Scientist: The surface our antibody Fv covers spans a helix, a loop and neighbouring strands of the KEOPS complex Pcc1-like subunit from Thermoprotei.

The target is: MGSTEAGSHLEITLELGDEAMARATYRALVAEAVPRLRGVRAYVDLQGRALKLRVEAPDLRALRAASNSLIKLTYLALKVLESLVRGVGGSS

The starting Fv is: VH: DVKLVESGGGLVKPGGSLKLSCAASGFTFEYYAMSWVRQTPEKRLEWVAIIRQFTGETYYSDSVKGRFTISRDNAKNTLYLQMSSLKSEDTAMYYCTRNPPAIGLVGYFQYWGQGTSVTVSS VL: DIQMTQSPASLSASVGETVTITCRASGNINYYLAWYQQKQGKSPQLLVYNTFFLADGVPSRFSGSGSGTQYSLKINSLQPEDFGSYYCQHDNSLPWTFGGGTKLEIK

Backbone model:
Amino acid sequence: MGSTEAGSHLEITLELGDEAMARATYRALVAEAVPRLRGVRAYVDLQGRALKLRVEAPDLRALRAASNSLIKLTYLALKVLESLVRGVGGSS
Amino acid sequence: DVKLVESGGGLVKPGGSLKLSCAASGFTFEYYAMSWVRQTPEKRLEWVAIIRQFTGETYYSDSVKGRFTISRDNAKNTLYLQMSSLKSEDTAMYYCTRNPPAIGLVGYFQYWGQGTSVTVSS
Amino acid sequence: DIQMTQSPASLSASVGETVTITCRASGNINYYLAWYQQKQGKSPQLLVYNTFFLADGVPSRFSGSGSGTQYSLKINSLQPEDFGSYYCQHDNSLPWTFGGGTKLEIK
């Protein structure tokens, strides 16, 4: 169910625990190779502790699939980075 | 406000060299891929080169590959284009551009500087 | 390489008219199509990206459409500031290429 005149988009803002974690997550996402879905584009913008994720797609099905993929990538990046911080800290 | 200011253009003979600079302000420079795009005297637009944020990966159009080198100095918020072995067909207005904060390699150009003119002539 | 063919090369129109500029790609570009406006003596500015989406500050009288190899920019109710040149460009695959441009002039 796609719009032929405007396309569709979704934006998600994640407020993270600190700026260092936000920056590290941003950097990890920018470097990722995302599987190409036709007409899909994904963006990540950083403002302090906030990650602003945006997905653009030609229709709602593509938007859903791409958004789910981006959220999964973000979660995995956060889990990896969280694990590294805990491993370095040792005591938390 | 995003601001991009190019410099270093001029008149040069075929086979010569020039280095273009682009001073960036109004955004966190290191977070964005940056590109050079040129416009010929016939008003045709041609993408020249891109350098990615963080990784520093570079890509070139076939017409300049091996002759031009794109580089960046994040500490100085400056993008460069080193041009060598210049040809008459390199005559153009050279624009510094910023690419969007996209995941992956994306080749549309959000912001453009005013351009710096390069003329390659005998 | 994907080649972009723009039409018309030149177009005359009056303020208040609606115009459409088209762009044809030599292969599928999967909605990865941008439009730029260049006013006389100025650098290009992004108008539309990914076929449909207006860049920040672009008035809603501009709209993009298309799919596959055929794309269009529509300008409703032309204003005096809309006259100039328009370029399409794809970033589906390297190399990224531009159309030859459309000059929009006052009738």

Colleague: Every binding verdict here comes from a prediction, and the structures too are computed rather than measured. Numbering is sequential along each chain. Binder residues carry VH or VL; the others are the target's.

Scientist: Suppose the start acquires VH p.Tyr32Thr, p.Phe54Tyr and p.Gly104Thr, plus VL p.Phe53Leu. VH Tyr32 and Gly104 only graze the target, VH Phe54 meets Tyr26, Arg27 and Val30, and VL Phe53 meets Gly7, Ser8 and Glu56. Which way does binding move?

Colleague: Upward, by prediction, so this becomes the baseline. The pose shifts, and VH Thr104 nestles against Ala33, Leu37 and Val40, hydrogen-bonding to the Val40 and Ala42 backbone. VH Tyr54 keeps Arg27 and Val30, VL Leu53 meets Ala6, and VH Thr32 has no lasting contact. Threonine's methyl and hydroxyl plausibly suit a nonpolar patch with exposed backbone, though no substitution is isolated.

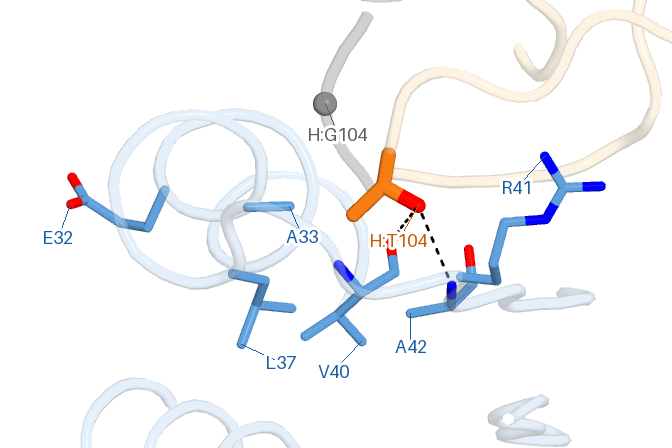
VH p.Gly104Thr, old residue gray and new orange, with target Ala33, Leu37, Val40 and Ala42 in blue. Throughout, dashed lines are the polar contacts of just the one model drawn; the text goes by what most predictions agree on, which may be fewer bonds.

Scientist: Take VH p.Tyr31Ile, p.Tyr54Phe and p.Thr104Ile, with VL p.Phe52Ile. Besides the contacts just described, VH Tyr31 touches Arg23, Tyr26 and Leu46, and VL Phe52 touches Thr4 and Ala6. Will this variant bind worse?

Colleague: Yes, far worse in prediction. No reliable pose emerges, so contacts cannot explain why.

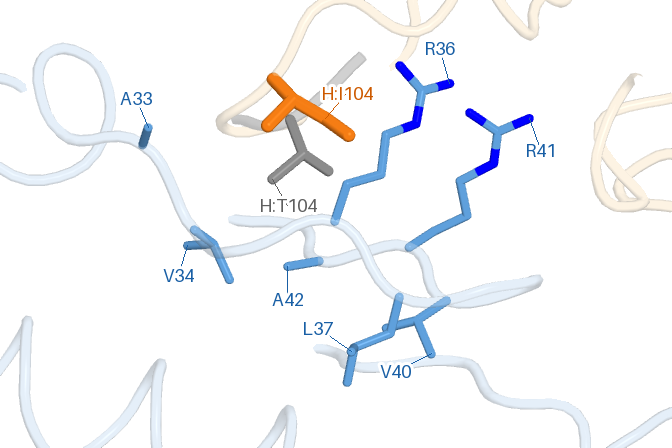
VH p.Thr104Ile beside target Ala33, Leu37, Val40 and Ala42.

Scientist: VH p.Tyr54Phe and p.Thr104Gly restore the starting residues opposite Arg27 and Val40, respectively. Is affinity lost or gained?

Colleague: Much predicted affinity is lost. VH Phe54 still lies against the helix, but VH Gly104 merely brushes Glu32, and the pose moves. Losing threonine's packing and hydrogen bonds is a likely cause, though tyrosine's hydroxyl may matter too.

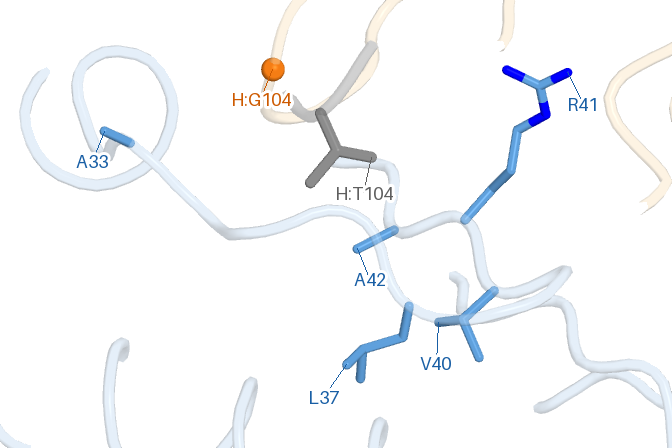
VH p.Thr104Gly beside target Ala33, Leu37, Val40 and Ala42.

Scientist: Is binding worse or better with VH p.Thr55Ile and p.Ile103Ser? VH Thr55 touches Val30 and Ala31, while VH Ile103 sits among Leu29, Val30, Ala33, Ala42 and Val44.

Colleague: Far worse, as modelled. VH Ser103 keeps a backbone hydrogen bond to Ala42 but none of the packing, and VH Ile55 makes no stable contact. Serine is probably too small and polar for that hydrophobic groove.

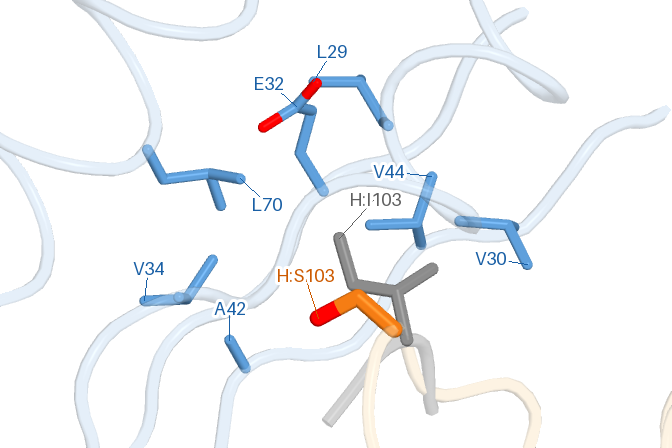
VH p.Ile103Ser among target Leu29, Val30, Ala42 and Val44.

Scientist: Consider VH p.Tyr31Glu, p.Thr104Met and p.Val106Met, with VL p.Tyr32Gln. VH Tyr31 bonds to Arg23, VH Thr104 to Val40 and Ala42, and the other two rest against Arg41. Does this improve binding?

Colleague: No, predicted binding is far worse. VH Glu31 forms a salt bridge with Arg23, and VH Met106 and VL Gln32 still reach Arg41. VH Met104 touches Arg41 and Ala42 without threonine's hydrogen bonds, which may contribute to the loss.

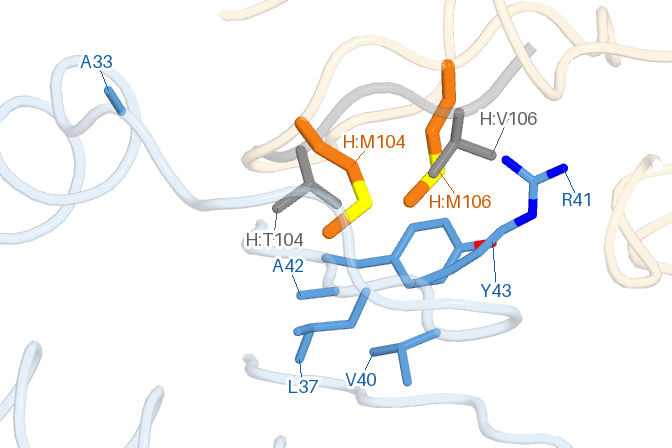
VH p.Thr104Met and p.Val106Met near target Val40, Arg41, Ala42 and Tyr43.

Scientist: Where would binding go with VH p.Arg52Lys and VL p.Asn50His? VH Arg52 bonds to the Val30 backbone and leans on Val34; VL Asn50 hydrogen-bonds to Arg41 and Glu56.

Colleague: Steeply downward, the prediction says. VH Lys52 has no persistent contact, and VL His50 touches Glu56 without either hydrogen bond. Both sites probably depend on exact polar geometry, which similar chemistry need not preserve.

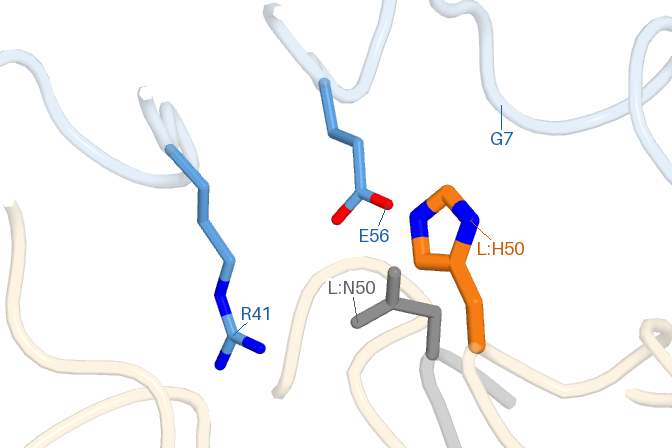
VL p.Asn50His near target Gly7, Arg41 and Glu56.

Scientist: VH p.Ile103Val and p.Thr104Gly shorten the CDR-H3 residues that reach Leu29 and Leu37, respectively. Is this variant going to bind worse?

Colleague: Yes, it is expected to be much weaker. VH Val103 meets Val34, Ala42 and Val44 but loses Leu29, Val30 and Ala33, while VH Gly104 holds nothing steadily. The groove seems underfilled.

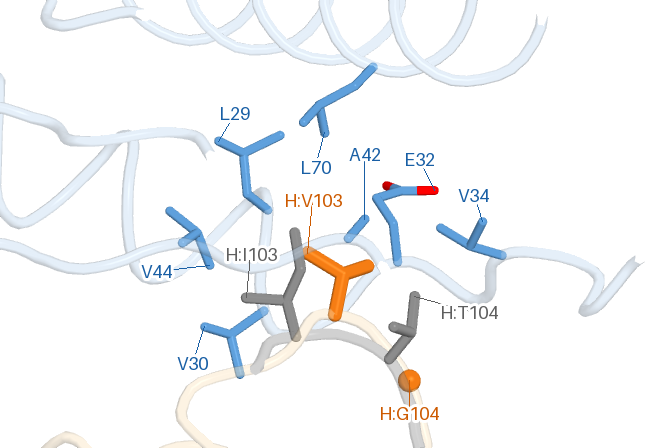
VH p.Ile103Val and p.Thr104Gly near target Leu29, Val34, Ala42 and Val44.

Scientist: Now combine VH p.Tyr54Gln, p.Pro101Trp and p.Ala102Leu with VL p.Asn50His. In order, the old residues contact the helix, the Val44 backbone, Tyr43, and Arg41 with Glu56. Does affinity rise or fall?

Colleague: Computed affinity falls sharply. The pose is too uncertain to assign a cause.

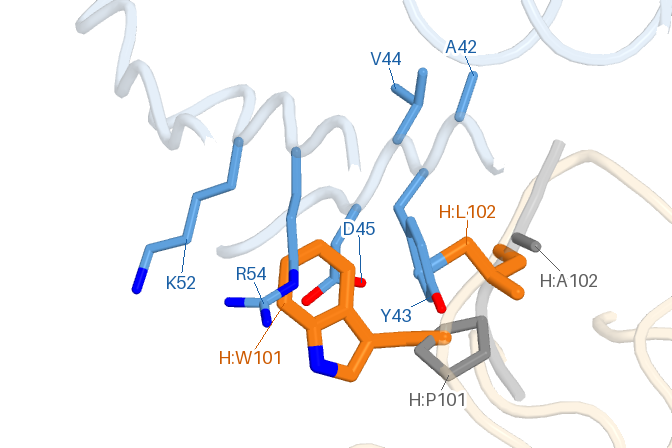
VH p.Pro101Trp and p.Ala102Leu near target Tyr43, Val44 and Asp45.

Scientist: What about VH p.Ala102Asn, p.Thr104Leu and p.Leu105Lys, plus VL p.Phe52Met? These positions touch Tyr43, the Val40 patch, Val34, and Thr4 with Ala6, respectively. Worse or better?

Colleague: Much worse, by prediction. VH Asn102 keeps Tyr43, but VH Leu104 shifts to Val34, VH Lys105 finds no steady partner, and VL Met52 only skims Gly7. Leucine lacks threonine's hydroxyl, and lysine probably suits the nonpolar Val34 poorly.

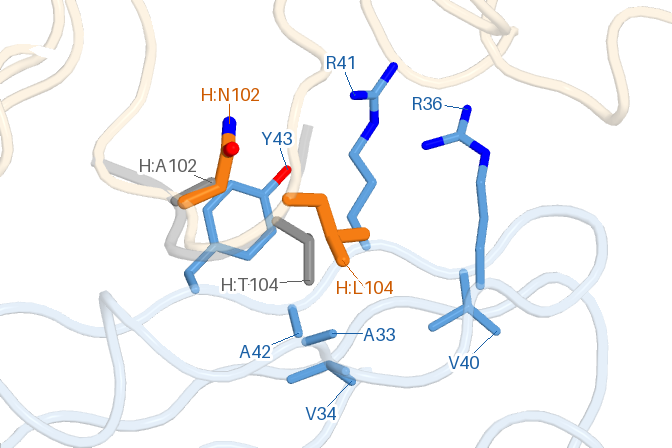
VH p.Thr104Leu and p.Ala102Asn near target Val34, Val40 and Tyr43.

Scientist: Do VH p.Tyr108His and VL p.Tyr31Arg improve binding? VH Tyr108 only brushes Arg41 and Tyr43, and VL Tyr31 rests on Pro58.

Colleague: Yes, predicted binding improves, and both enter the baseline. VL Arg31, in CDR-L1, forms a salt bridge with Glu5 and a hydrogen bond to the Pro58 backbone. VH His108 stays marginal. A long, positive side chain reaching an acidic one is the likelier explanation, but the substitutions are not separated.

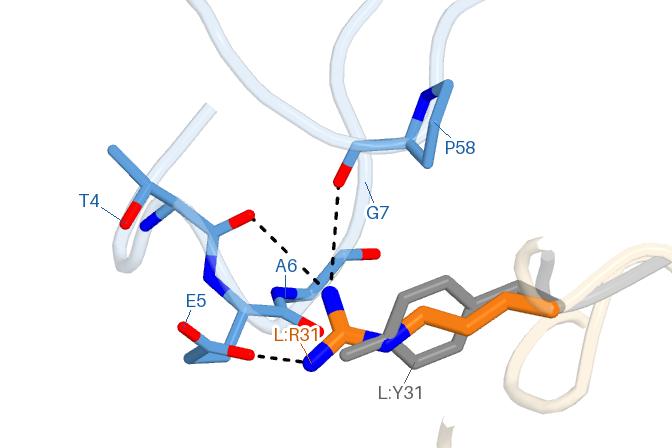
VL p.Tyr31Arg near target Glu5, Ala6 and Pro58.

Scientist: Suppose that baseline acquires VL p.Arg31Ser, p.Tyr32Ser, p.Phe52Leu and p.Asp91Leu. VL Arg31 and Phe52 touch Glu5, VL Tyr32 lies against Arg41, and VL Asp91 forms a salt bridge with Arg41. Which direction does binding take?

Colleague: Far downward, as computed, with no trustworthy pose. Removing the charged partners of Glu5 and Arg41 could be responsible, but that is conjecture.

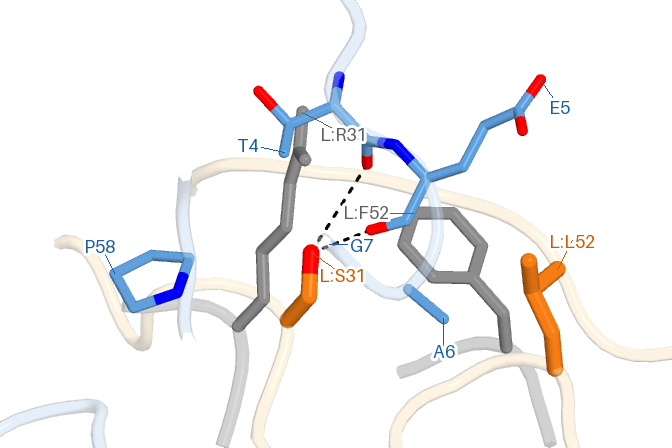
VL p.Arg31Ser and p.Phe52Leu near target Glu5, Ala6 and Pro58.

Scientist: Take VH p.Tyr54Phe, p.Thr55Ser, p.Val106Ser and p.Gln110Glu. The first two positions cover Val30, the third touches Arg41, and the fourth has no regular contact. Does this variant bind worse?

Colleague: Yes, far worse in the model. VH Phe54 keeps its contacts and VH Ser106 hydrogen-bonds to Arg41, but VH Ser55 and Glu110 hold nothing steadily. The pose shifts, and VH Thr104 loses Ala33 and its Val40 bond. The smaller serines may give up packing that steadies the loops.

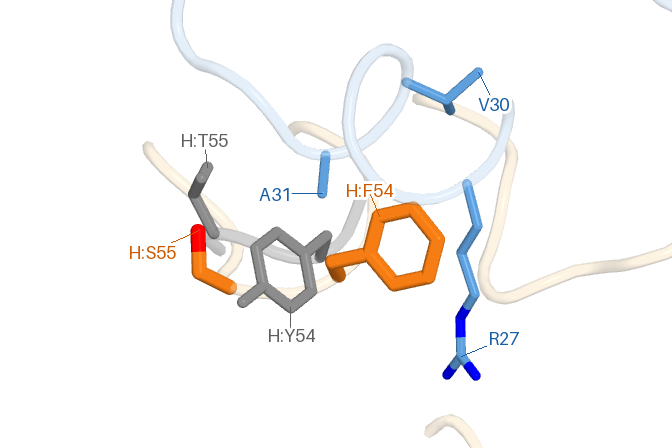
VH p.Tyr54Phe and p.Thr55Ser near target Arg27, Val30 and Ala31, with the old binder overlaid on the new pose.

Scientist: In CDR-L2, VL Asn50 bonds to Arg41 and Glu56, and VL Phe52 covers Glu5 and Ala6. Do VL p.Asn50Gln and p.Phe52Ile lose or gain affinity?

Colleague: They lose predicted affinity, plainly but not drastically. VL Gln50 just grazes Tyr43 and Glu56, and VL Ile52 keeps only Ala6. Glutamine's extra carbon probably misplaces the amide.

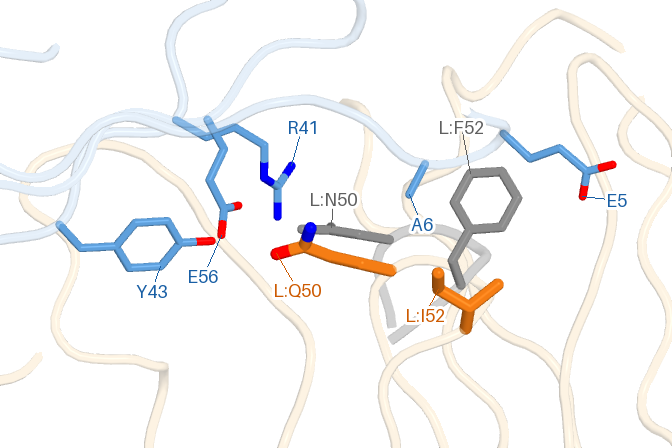
VL p.Phe52Ile and p.Asn50Gln near target Glu5, Ala6, Arg41 and Glu56.

Scientist: Is binding worse or better with VH p.Tyr54Asp and p.Val106Asn? The tyrosine lies across Arg27 and Val30, and the valine against Arg41.

Colleague: Far worse, in prediction. VH Asp54 gains a salt bridge to Arg27, and VH Asn106 hydrogen-bonds to Arg41 and Tyr43. However, VH Arg52 and Gln53 lose their bonds to the helix. The new polar contacts apparently cannot repay that and the lost ring packing.

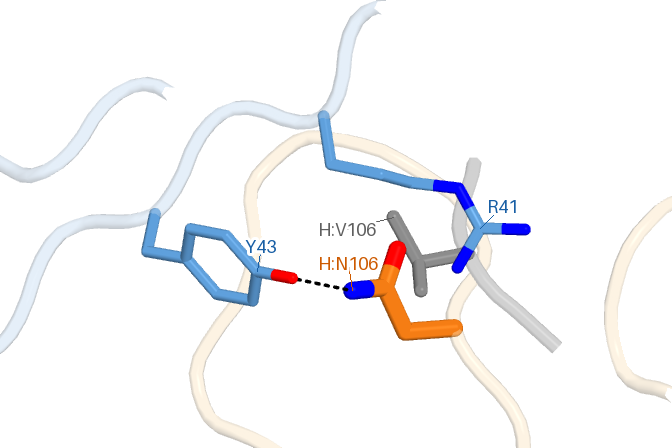
VH p.Val106Asn beside target Arg41 and Tyr43.

Scientist: Consider VH p.Ile103Leu and p.Leu105Ser, with VL p.Phe52Pro and p.Asp91His. The old residues contact the hydrophobic groove, Val34, Glu5 with Ala6, and Arg41, respectively. Does binding improve?

Colleague: No, it is predicted to be much worse. Without a dependable pose, the cause stays open.

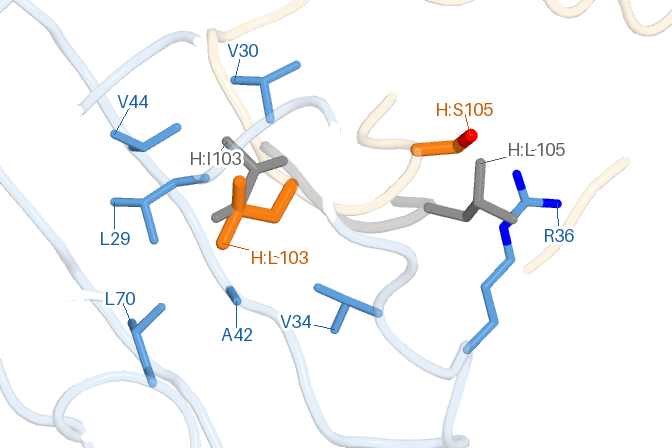
VH p.Ile103Leu and p.Leu105Ser near target Leu29, Val30, Val34 and Val44.

Scientist: Which design comes out best overall?

Colleague: The predictions favor the one carrying VH p.Tyr32Thr, p.Phe54Tyr, p.Gly104Thr and p.Tyr108His, with VL p.Tyr31Arg and p.Phe53Leu. It ranks above the start, and its interface is modelled with confidence.

Its sequence is: VH: DVKLVESGGGLVKPGGSLKLSCAASGFTFEYTAMSWVRQTPEKRLEWVAIIRQYTGETYYSDSVKGRFTISRDNAKNTLYLQMSSLKSEDTAMYYCTRNPPAITLVGHFQYWGQGTSVTVSS VL: DIQMTQSPASLSASVGETVTITCRASGNINRYLAWYQQKQGKSPQLLVYNTFLLADGVPSRFSGSGSGTQYSLKINSLQPEDFGSYYCQHDNSLPWTFGGGTKLEIK

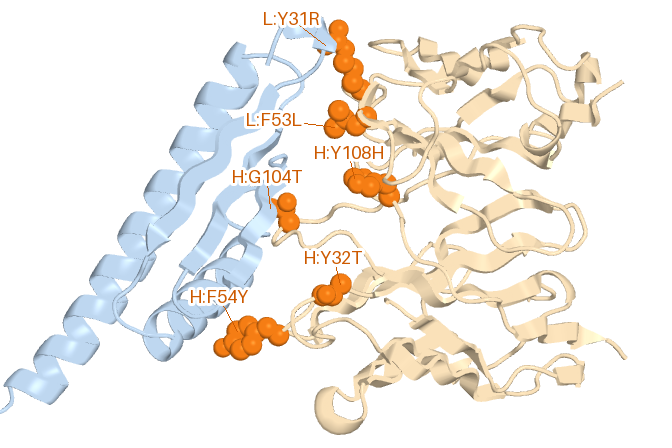
The whole final complex, target pale blue and binder pale orange, with side chains that differ from the start as orange spheres.

Scientist: So what does this target want from a binder?

Colleague: Between helix and strand, the predictions favor hydrophobic VH Ile103 in the groove, small, hydroxyl-bearing VH Thr104 against exposed backbone, and nonpolar VH Leu105 on Val34. Along the helix, they favor hydrogen bonds from VH Arg52 and Gln53, with packing from VH Tyr31, Tyr54 and Thr55. Arg41 is best met by acidic VL Asp91 and the short amide of VL Asn50, flanked by VH Val106 and VL Tyr32. Glu5 pairs with positive VL Arg31, beside aromatic VL Phe52.

They argue against shrinking VH Ile103, replacing VH Thr104 with glycine or a larger hydrophobe, enlarging VL Asn50, or trading packing for scattered polar contacts. Since every variant combines substitutions, each single-position preference remains an inference.